# Editing a minibinder against a bacterial DUF302 domain-containing protein

The target was a bacterial DUF302 domain-containing protein, or possibly one domain of it: MDLQTPYAFGKTVQSSFEETETKVRKELLQEGFGILTEIDVSRKFKEKLDRNFRKYVILGACNPAMAWEAFARELNIGTLLPCNVVVYETDDGSTAVMIMDPVAALALIGNPEISQLAGKVREKMERVLSVL

The starting design was a minibinder of 63 residues: SVFSDENRAYFREVLEQIIEYFPDEAEEVAYNAAENIAEDSGEDVEEAREFAREQIEKYKAAQ

Structure prediction before any mutation:
């Protein structure tokens, strides 16, 4: 099921959280996106607050060639990067994959060259979703 | 154009993640990654594939 918010797009899949996270990571690496950051949100809430939270991971994905061009045009873009990809378990046991929408988010910068880069990133991310 | 030293270094970092998470699929994933890394920079895809082959062979030999 395709999902969209003003700032993100993605879908739900029937695969488990673990299977889905593994496939998302594989597909990102194939598109040239290394994973720079990982936040296990469920583990963090348990460690910091002793509270149980659904399985939820934030992956900070980066394509250095595209990131270099973006930083060259806007140093402050680092407040909006890396591109976050989140994977979480839904209430019915499905898995959601949601990706920050770079076209929507980076449009705030008002730079057509950055908007063009954002379009290329979105195309790669749509390919990742298409095979999940 | 060539497959630059910068992208060769980046590919090795990507390959380490590929091997860590996908050892049984590492060769296929690595070739795709090398091609995309080269295409994203406007660099030579054939050289990227050749470099990936060399790196995969080094990994196999070290096992």
């Amino acid at each position: 099921m395709d999902l969209q918010t003003p700032y993100a797009f993605g879908k739900t899949v029937q695969s488990s959280f673990e299977e889905t996270e593994t496939k998302v990571r594989k597909e990102l690496l194939q598109e040239g996106f290394g994973i720079l950051t990982e936040i296990d949100v469920s583990r963090k809430f348990k460690e910091k607050l002793d509270r149980n939270f659904r399985k939820y991971v934030i992956l900070g994905a980066c394509n250095p060639a595209m990131a270099w061009e973006a930083f060259a045009r806007e140093l402050n873009i680092g407040t909006l990067l890396p591109c976050n990809v989140v994977v979480y378990e839904t209430d019915d046991g499905s898995t959601a994959v949601m990706i920050m929408d770079p076209v929507a988010a980076l449009a705030l910068i008002g730079n057509p060259e950055i908007s063009q880069l954002a379009g290329k990133v979105r195309e790669k991310m749509e390919r990742v979703l298409s095979v999940l | 154009s060539v497959f630059s030293d910068e992208n060769r270094a980046y590919f090795r970092e990507v390959l380490e993640q590929i091997i860590e998470y996908f050892p049984d699929e590492a060769e296929e994933v690595a070739y795709n990654a090398a091609e995309n890394i080269a295409e994203d920079s406007g660099e030579d895809v054939e050289e990227a594939r050749e470099f990936a082959r060399e790196q995969i062979e080094k990994y196999k030999a070290a096992q």

The site ran along a target helix bearing Thr22, Arg25, Lys26, Leu29, Gln30 and Glu31, then through Gly32 into a strand with Gly34 and Ile35. The target's stretch from Cys62 to Met66 and its Lys124 lay nearby. The binder met this surface with its first two helices and the loop between them.

All structures and outcomes described here were computed, and none came from a measurement. Each candidate was made from the best design so far, called the incumbent, and compared with it.

## The target helix from Arg25 to Gln30

The first candidate changed binder glutamine 17 to glutamate. Under this edit, predicted binding was essentially unaffected. Both side chains rested against target Leu29 from the binder's first helix, although neighbouring Ile18 lost its own contact with that leucine. Glutamate has nearly the shape of glutamine, which may have been all this contact required. The starting design remained the incumbent.

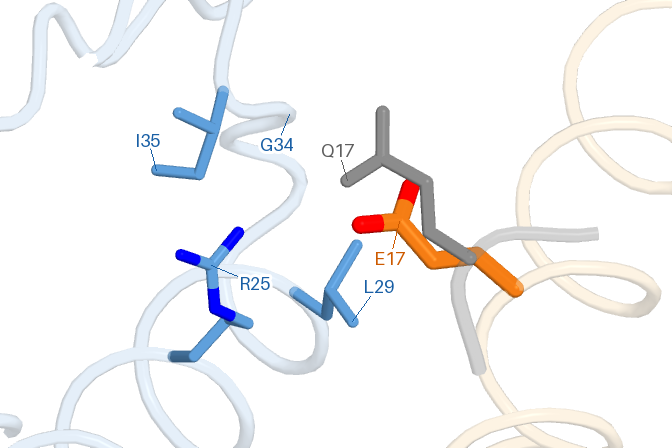
Binder glutamine 17 to glutamate, with the old side chain in gray, the new one in orange, and target Arg25, Leu29, Gly34 and Ile35 in blue. Dashes in these pictures mark polar contacts in a single prediction; the description keeps to bonds found in a majority of the models.

With the edit of glutamate 25 to arginine, the design ended up a weaker binder in the prediction. Glu25, in the binder's connecting loop, had formed a salt bridge with target Lys26. The arginine candidate could not be placed reliably on the target, so its contacts were unknown. A likely cause was that reversing the charge replaced an attraction to the lysine with a repulsion. Glu25 stayed.

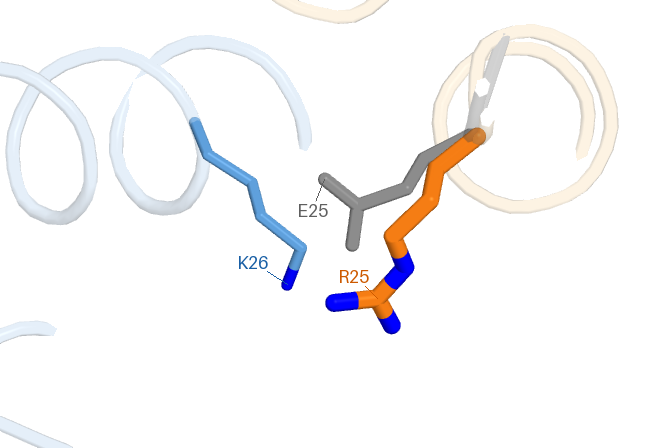
Binder glutamate 25 to arginine, shown with target Lys26.

The candidate changing tyrosine 21 to phenylalanine seemed, as modelled, to bind about as strongly as the incumbent. Either ring, at the end of the binder's first helix, lay against target Arg25. The two differ only by tyrosine's hydroxyl group, which therefore appeared to contribute little. The edit was not adopted.

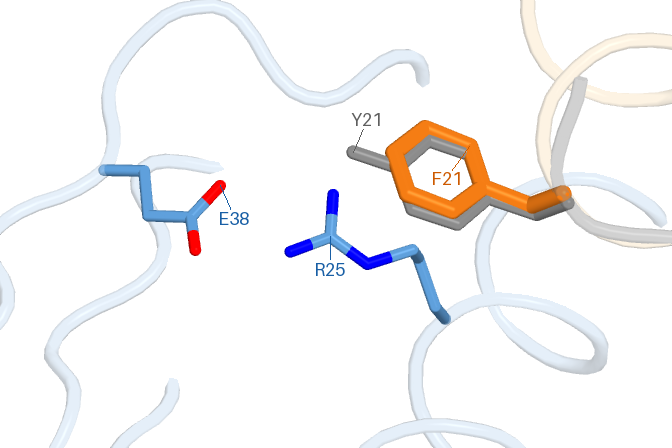
Binder tyrosine 21 to phenylalanine, shown with target Arg25 and Glu38.

What valine 29 to histidine produced was far weaker predicted binding. From the binder's second helix, Val29 had nestled against target Lys26 and Gln30, whose polar tips sit on carbon chains that can pack with a small hydrophobic group. With histidine, no trustworthy arrangement of the complex emerged. Its larger, more polar ring probably fitted that spot poorly, and valine was retained.

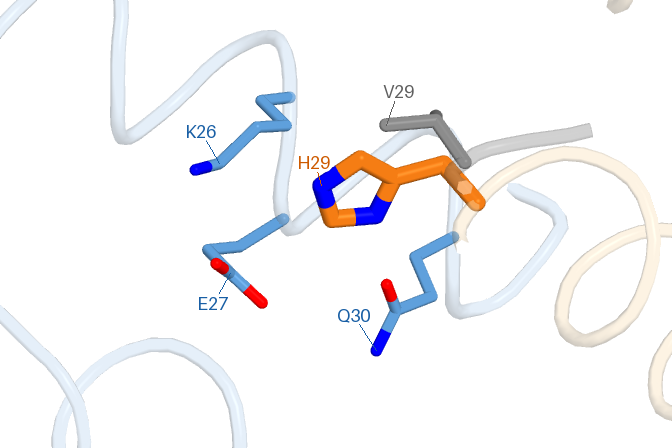
Binder valine 29 to histidine, shown with target Lys26, Glu27 and Gln30.

## The target's glycine patch and the binder's second helix

The next candidate combined tyrosine 10 to phenylalanine with phenylalanine 22 to valine, and it was predicted to outperform the incumbent by a wide margin. In the binder's first helix, Tyr10 had hydrogen bonded to the backbone of target Gly32, Gly34 and Cys62 while touching Pro64. Phe10 gave up those bonds and lay against Gly32, Gly34 and Pro64. Glycines leave the backbone exposed, offering a surface that can suit a flat, nonpolar ring.

In the binder's loop, Phe22 had spanned target Thr22, Arg25, Lys26 and Leu29, whereas Val22 touched only Lys26. Elsewhere, binder Val14 gained contact with target Leu29, and binder Ala33 with target Gln30. The smaller side chains may have let the helices settle differently, but neither edit was tried alone, so the credit could not be divided. Both passed into the new incumbent.

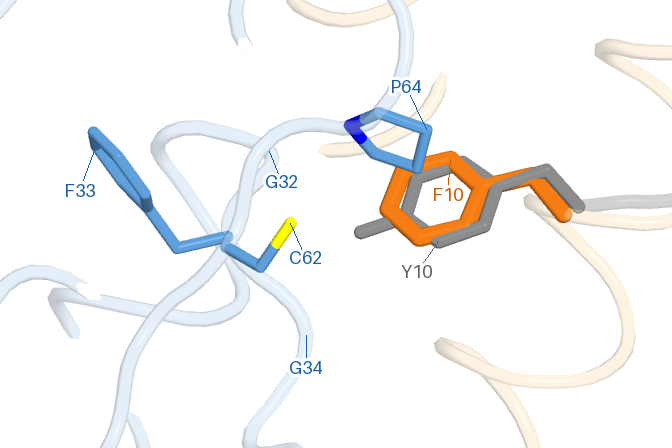
Binder tyrosine 10 to phenylalanine, shown with target Gly32, Phe33, Gly34, Cys62 and Pro64.

Under valine 29 to leucine, computed binding was far worse. Binder Leu29 met target Lys26 and Gln30 just as valine had, so the contacts did not explain the loss. Since leucine is also hydrophobic, size or shape was the likelier problem, with the longer side chain perhaps holding the second helix away from the target. Val29 stayed.

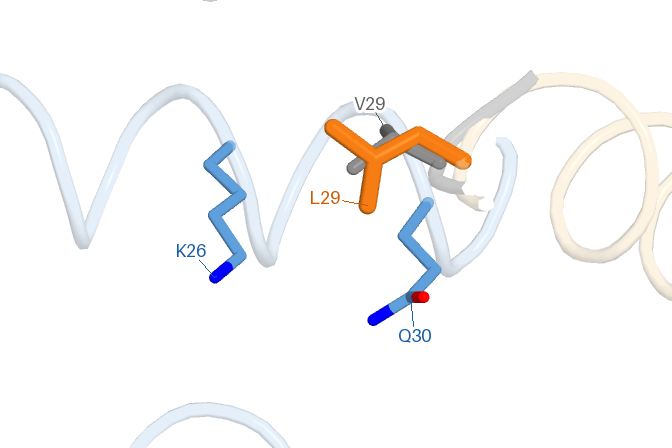
Binder valine 29 to leucine, shown with target Lys26 and Gln30.

After the edit of aspartate 40 to valine, the design ended up a stronger predicted binder. Asp40, farther along the binder's second helix, had hydrogen bonded to target Asn63, formed a salt bridge with Lys124 and touched Met66. Val40 kept only the contact with Met66. A charged group must shed water to enter an interface, and its polar bonds may not have repaid that cost here, whereas valine is a natural partner for nonpolar methionine. This candidate became the incumbent.

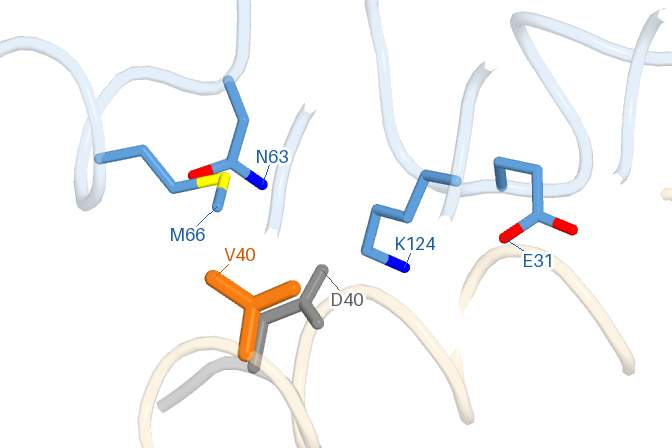
Binder aspartate 40 to valine, shown with target Glu31, Asn63, Met66 and Lys124.

## The binder's first helix

Glutamine 17 to glutamate was then tried on this incumbent, and the candidate seemed, by prediction, to bind less strongly. By now binder Gln17 touched target Ile35 as well as Leu29, and hydrogen bonded to the Ile35 backbone. Glu17 reached only Leu29. Glutamine's amide can donate a hydrogen bond and charged glutamate cannot, which plausibly explained the loss. The starting design had lacked that bond, suggesting why the same edit had been neutral there. Gln17 was kept.

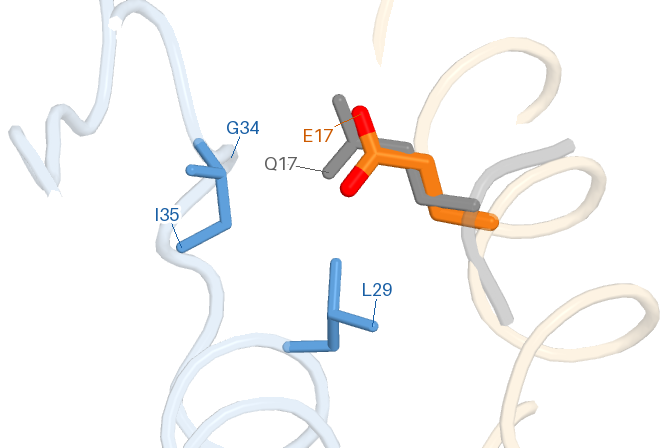
Binder glutamine 17 to glutamate, shown with target Leu29, Gly34 and Ile35.

What tyrosine 21 to threonine produced was tighter modelled binding. Binder Thr21 preserved the contact with target Arg25 and added one with target Thr22. Binder Glu25 stopped packing against target Lys26, though their salt bridge remained. Given that phenylalanine had changed little here, the gain probably came from exchanging a bulky ring for a compact side chain able to sit closer to the target helix. Thr21 was carried forward.

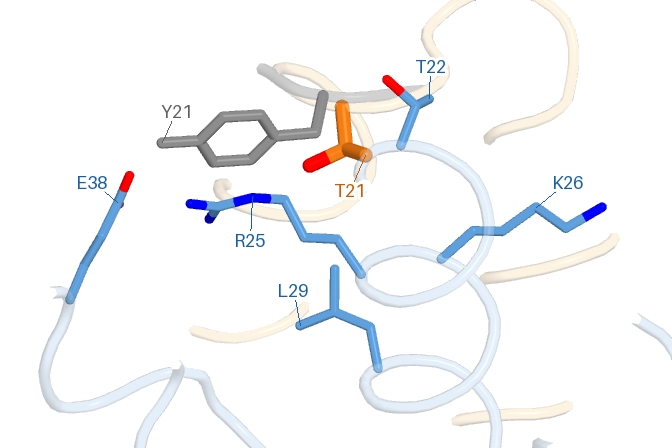
Binder tyrosine 21 to threonine, shown with target Thr22, Arg25, Lys26, Leu29 and Glu38.

## Around target Leu29, Gln30 and Met66

When alanine 33 to glutamate was assessed, the candidate was predicted to fall far short of the incumbent. Ala33, in the binder's second helix, had set its methyl group against target Gln30. The glutamate candidate had no dependable bound position. A spot close enough for alanine to touch the target may have offered neither room for a long side chain nor water for its charge. Ala33 remained.

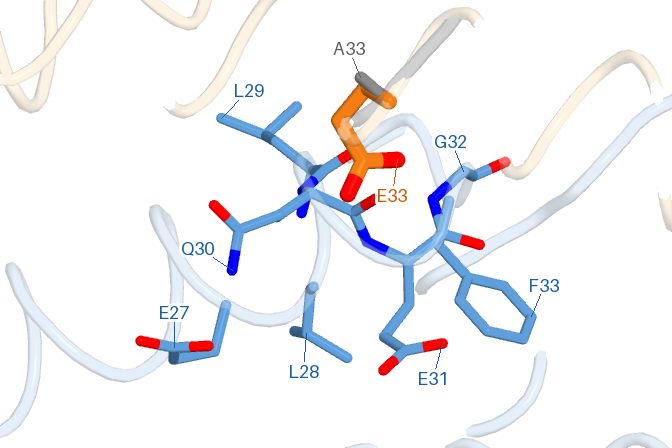
Binder alanine 33 to glutamate, laid onto the earlier design's pose, with the target's residues from Glu27 to Phe33.

Under the paired edits valine 29 to isoleucine and valine 40 to aspartate, predicted binding was worse. Binder Ile29 still lay against target Lys26 and Gln30. Binder Asp40 regained the hydrogen bond to target Asn63 and the salt bridge with Lys124, but lost valine's contact with Met66. The earlier comparison at position 40 had favored valine, so the reversal could have accounted for the decline. Isoleucine's own effect was unresolved, and neither edit was kept.

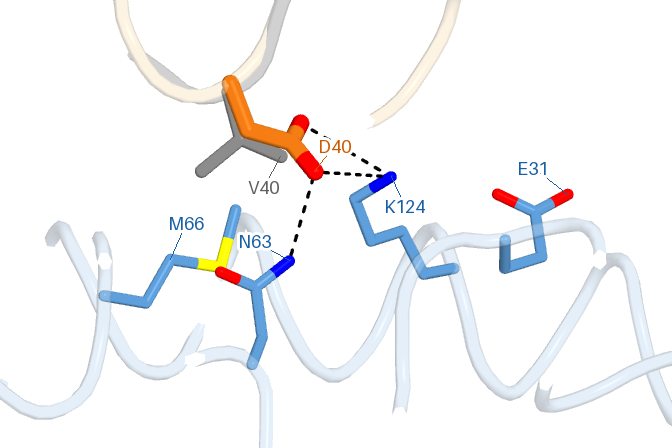
Binder valine 40 to aspartate, shown with target Glu31, Asn63, Met66 and Lys124.

With glutamine 17 changed to histidine, the design came out as a weaker binder in the computation. Binder His17 stayed against target Leu29 but lost the hydrogen bond to the Ile35 backbone, and binder Thr21 parted from target Thr22 and Arg25. Histidine can donate a hydrogen bond, but its rigid ring may have been unable to put the donor where flexible glutamine did. The incumbent stood.

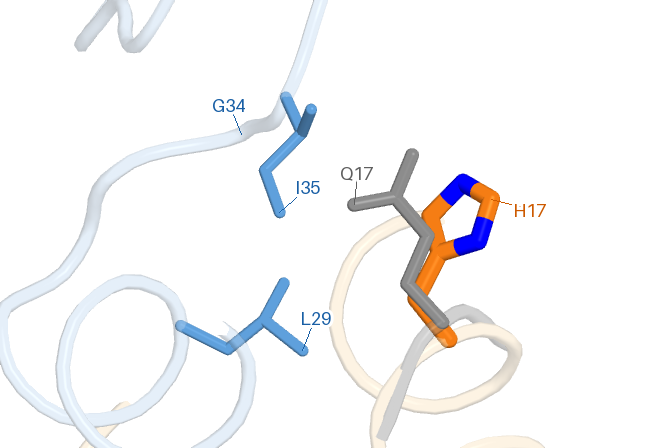
Binder glutamine 17 to histidine, shown with target Leu29, Gly34 and Ile35.

The valine 29 to alanine candidate appeared, as modelled, to bind far less strongly than the incumbent. Binder Ala29 touched target Gln30 but no longer reached Lys26. Binder Asn32 also lost its hydrogen bond to Gln30, while binder Glu25 resumed packing against Lys26. Alanine probably left the space underfilled. Alongside the leucine and histidine results, this suggested a narrow tolerance for size and shape, and Val29 was again retained.

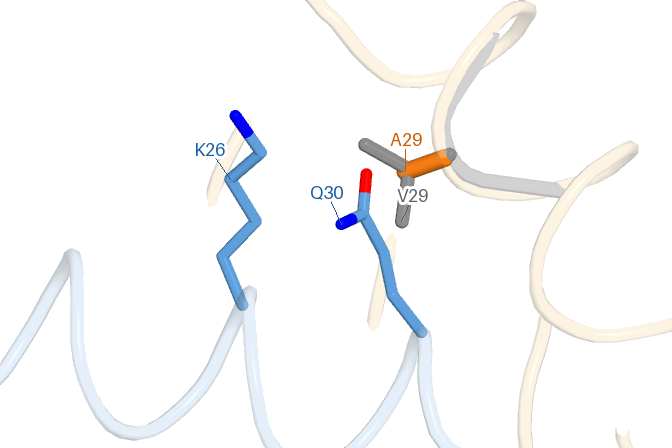
Binder valine 29 to alanine, shown with target Lys26 and Gln30.

## Along the target from Thr22 to Gly34

What threonine 21 to arginine produced was much weaker predicted binding. Binder Arg21 formed a salt bridge with target Glu38 and still touched Arg25, but it lost target Thr22 and brought its positive charge close to that of Arg25. Binder Glu25 also regained its packing against target Lys26. Repulsion between the arginines, perhaps with the return of bulk, apparently outweighed the new contacts. Thr21 stayed.

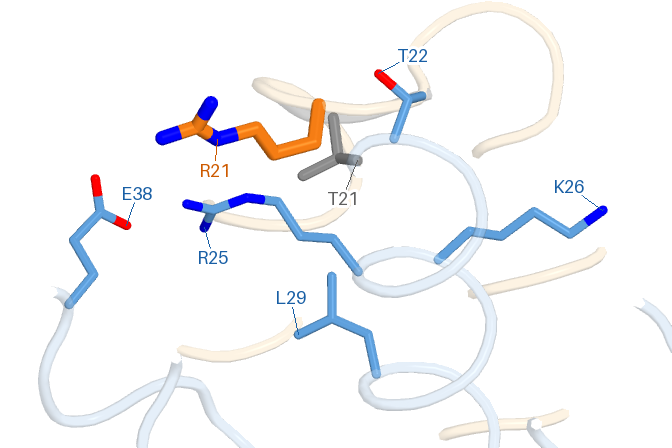
Binder threonine 21 to arginine, shown with target Thr22, Arg25, Lys26, Leu29 and Glu38.

Phenylalanine 10 to leucine was assessed next, and the candidate greatly underperformed the incumbent in the prediction. Binder Phe10 had covered target Gly32, Gly34 and Pro64, while the placement of the leucine candidate was too uncertain to interpret. Both tyrosine and phenylalanine had engaged this patch, so it probably called for a broad aromatic face, which leucine's branched chain could not supply. Phe10 was kept.

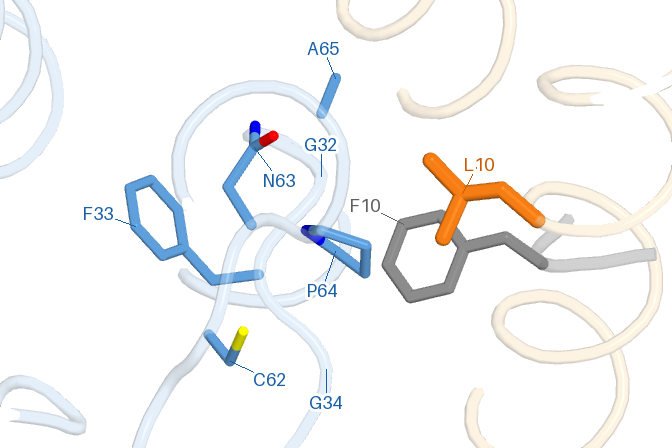
Binder phenylalanine 10 to leucine, shown with target Gly32 to Gly34 and Cys62 to Ala65.

Under asparagine 32 to tryptophan together with alanine 33 to leucine, computed binding was far worse. Both original residues had pressed against target Gln30 from the binder's second helix, and Asn32 had also hydrogen bonded to it. No convincing complex was obtained for the candidate. Crowding around Gln30, loss of the hydrogen bond, or both could have been responsible, and the effects of the two edits could not be separated. Neither was adopted.

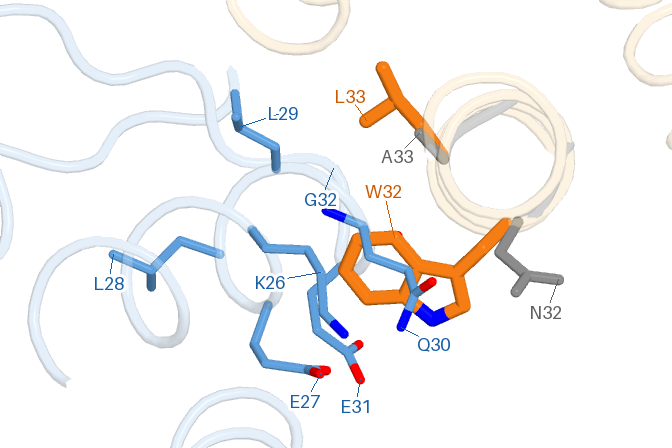
Binder asparagine 32 to tryptophan and alanine 33 to leucine, laid onto the earlier design's pose, with the target's residues from Lys26 to Gly32.

## The whole interface

The best design overall was the incumbent left standing: SVFSDENRAFFREVLEQIIETVPDEAEEVAYNAAENIAEVSGEDVEEAREFAREQIEKYKAAQ

It carried tyrosine 10 to phenylalanine, tyrosine 21 to threonine, phenylalanine 22 to valine and aspartate 40 to valine. Its interface was modelled with confidence, and it was predicted to bind far better than the starting design.

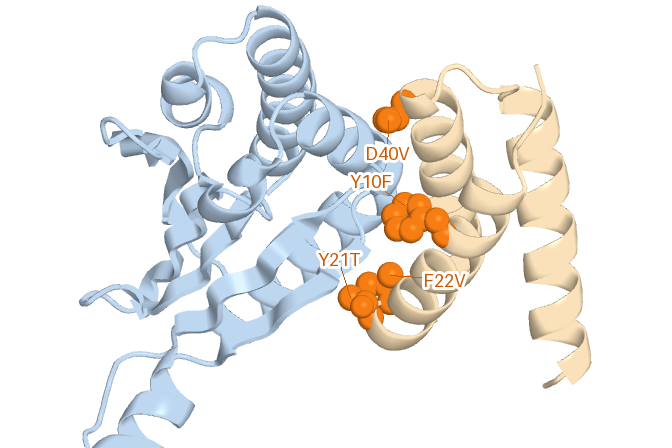
The whole final complex, with the target in pale blue, the binder in pale orange and the side chains that differ from the start as orange spheres.

On the binder's first helix, the predictions favored an aromatic ring at position 10, over target Gly32, Gly34 and Pro64. Phenylalanine served there in the best design, having arrived together with valine at loop position 22. Binder Val14 and Ile18, never edited, supplied hydrophobic contact with target Leu29. Glutamine was preferred at position 17 once it could bond to the backbone of target Ile35, and compact threonine at position 21, beside target Thr22 and Arg25. In the loop, acidic Glu25 suited target Lys26.

On the second helix, the predictions favored small, closely fitting side chains: valine at position 29 against target Lys26 and Gln30, alanine at 33 against Gln30, and nonpolar valine at 40 against Met66. Binder Asn32 and Asn36 added hydrogen bonds to target Gln30, though neither was tested alone.

The predictions argued against positive charge facing target Arg25 or Lys26, leucine at binder position 10, glutamate or histidine at 17, and alanine, leucine or histidine at 29. They likewise disfavored added bulk or charge around target Gln30, and aspartate at binder position 40 despite its salt bridge. Overall, they favored a close fit to the target's shape, with polar bonds at selected positions.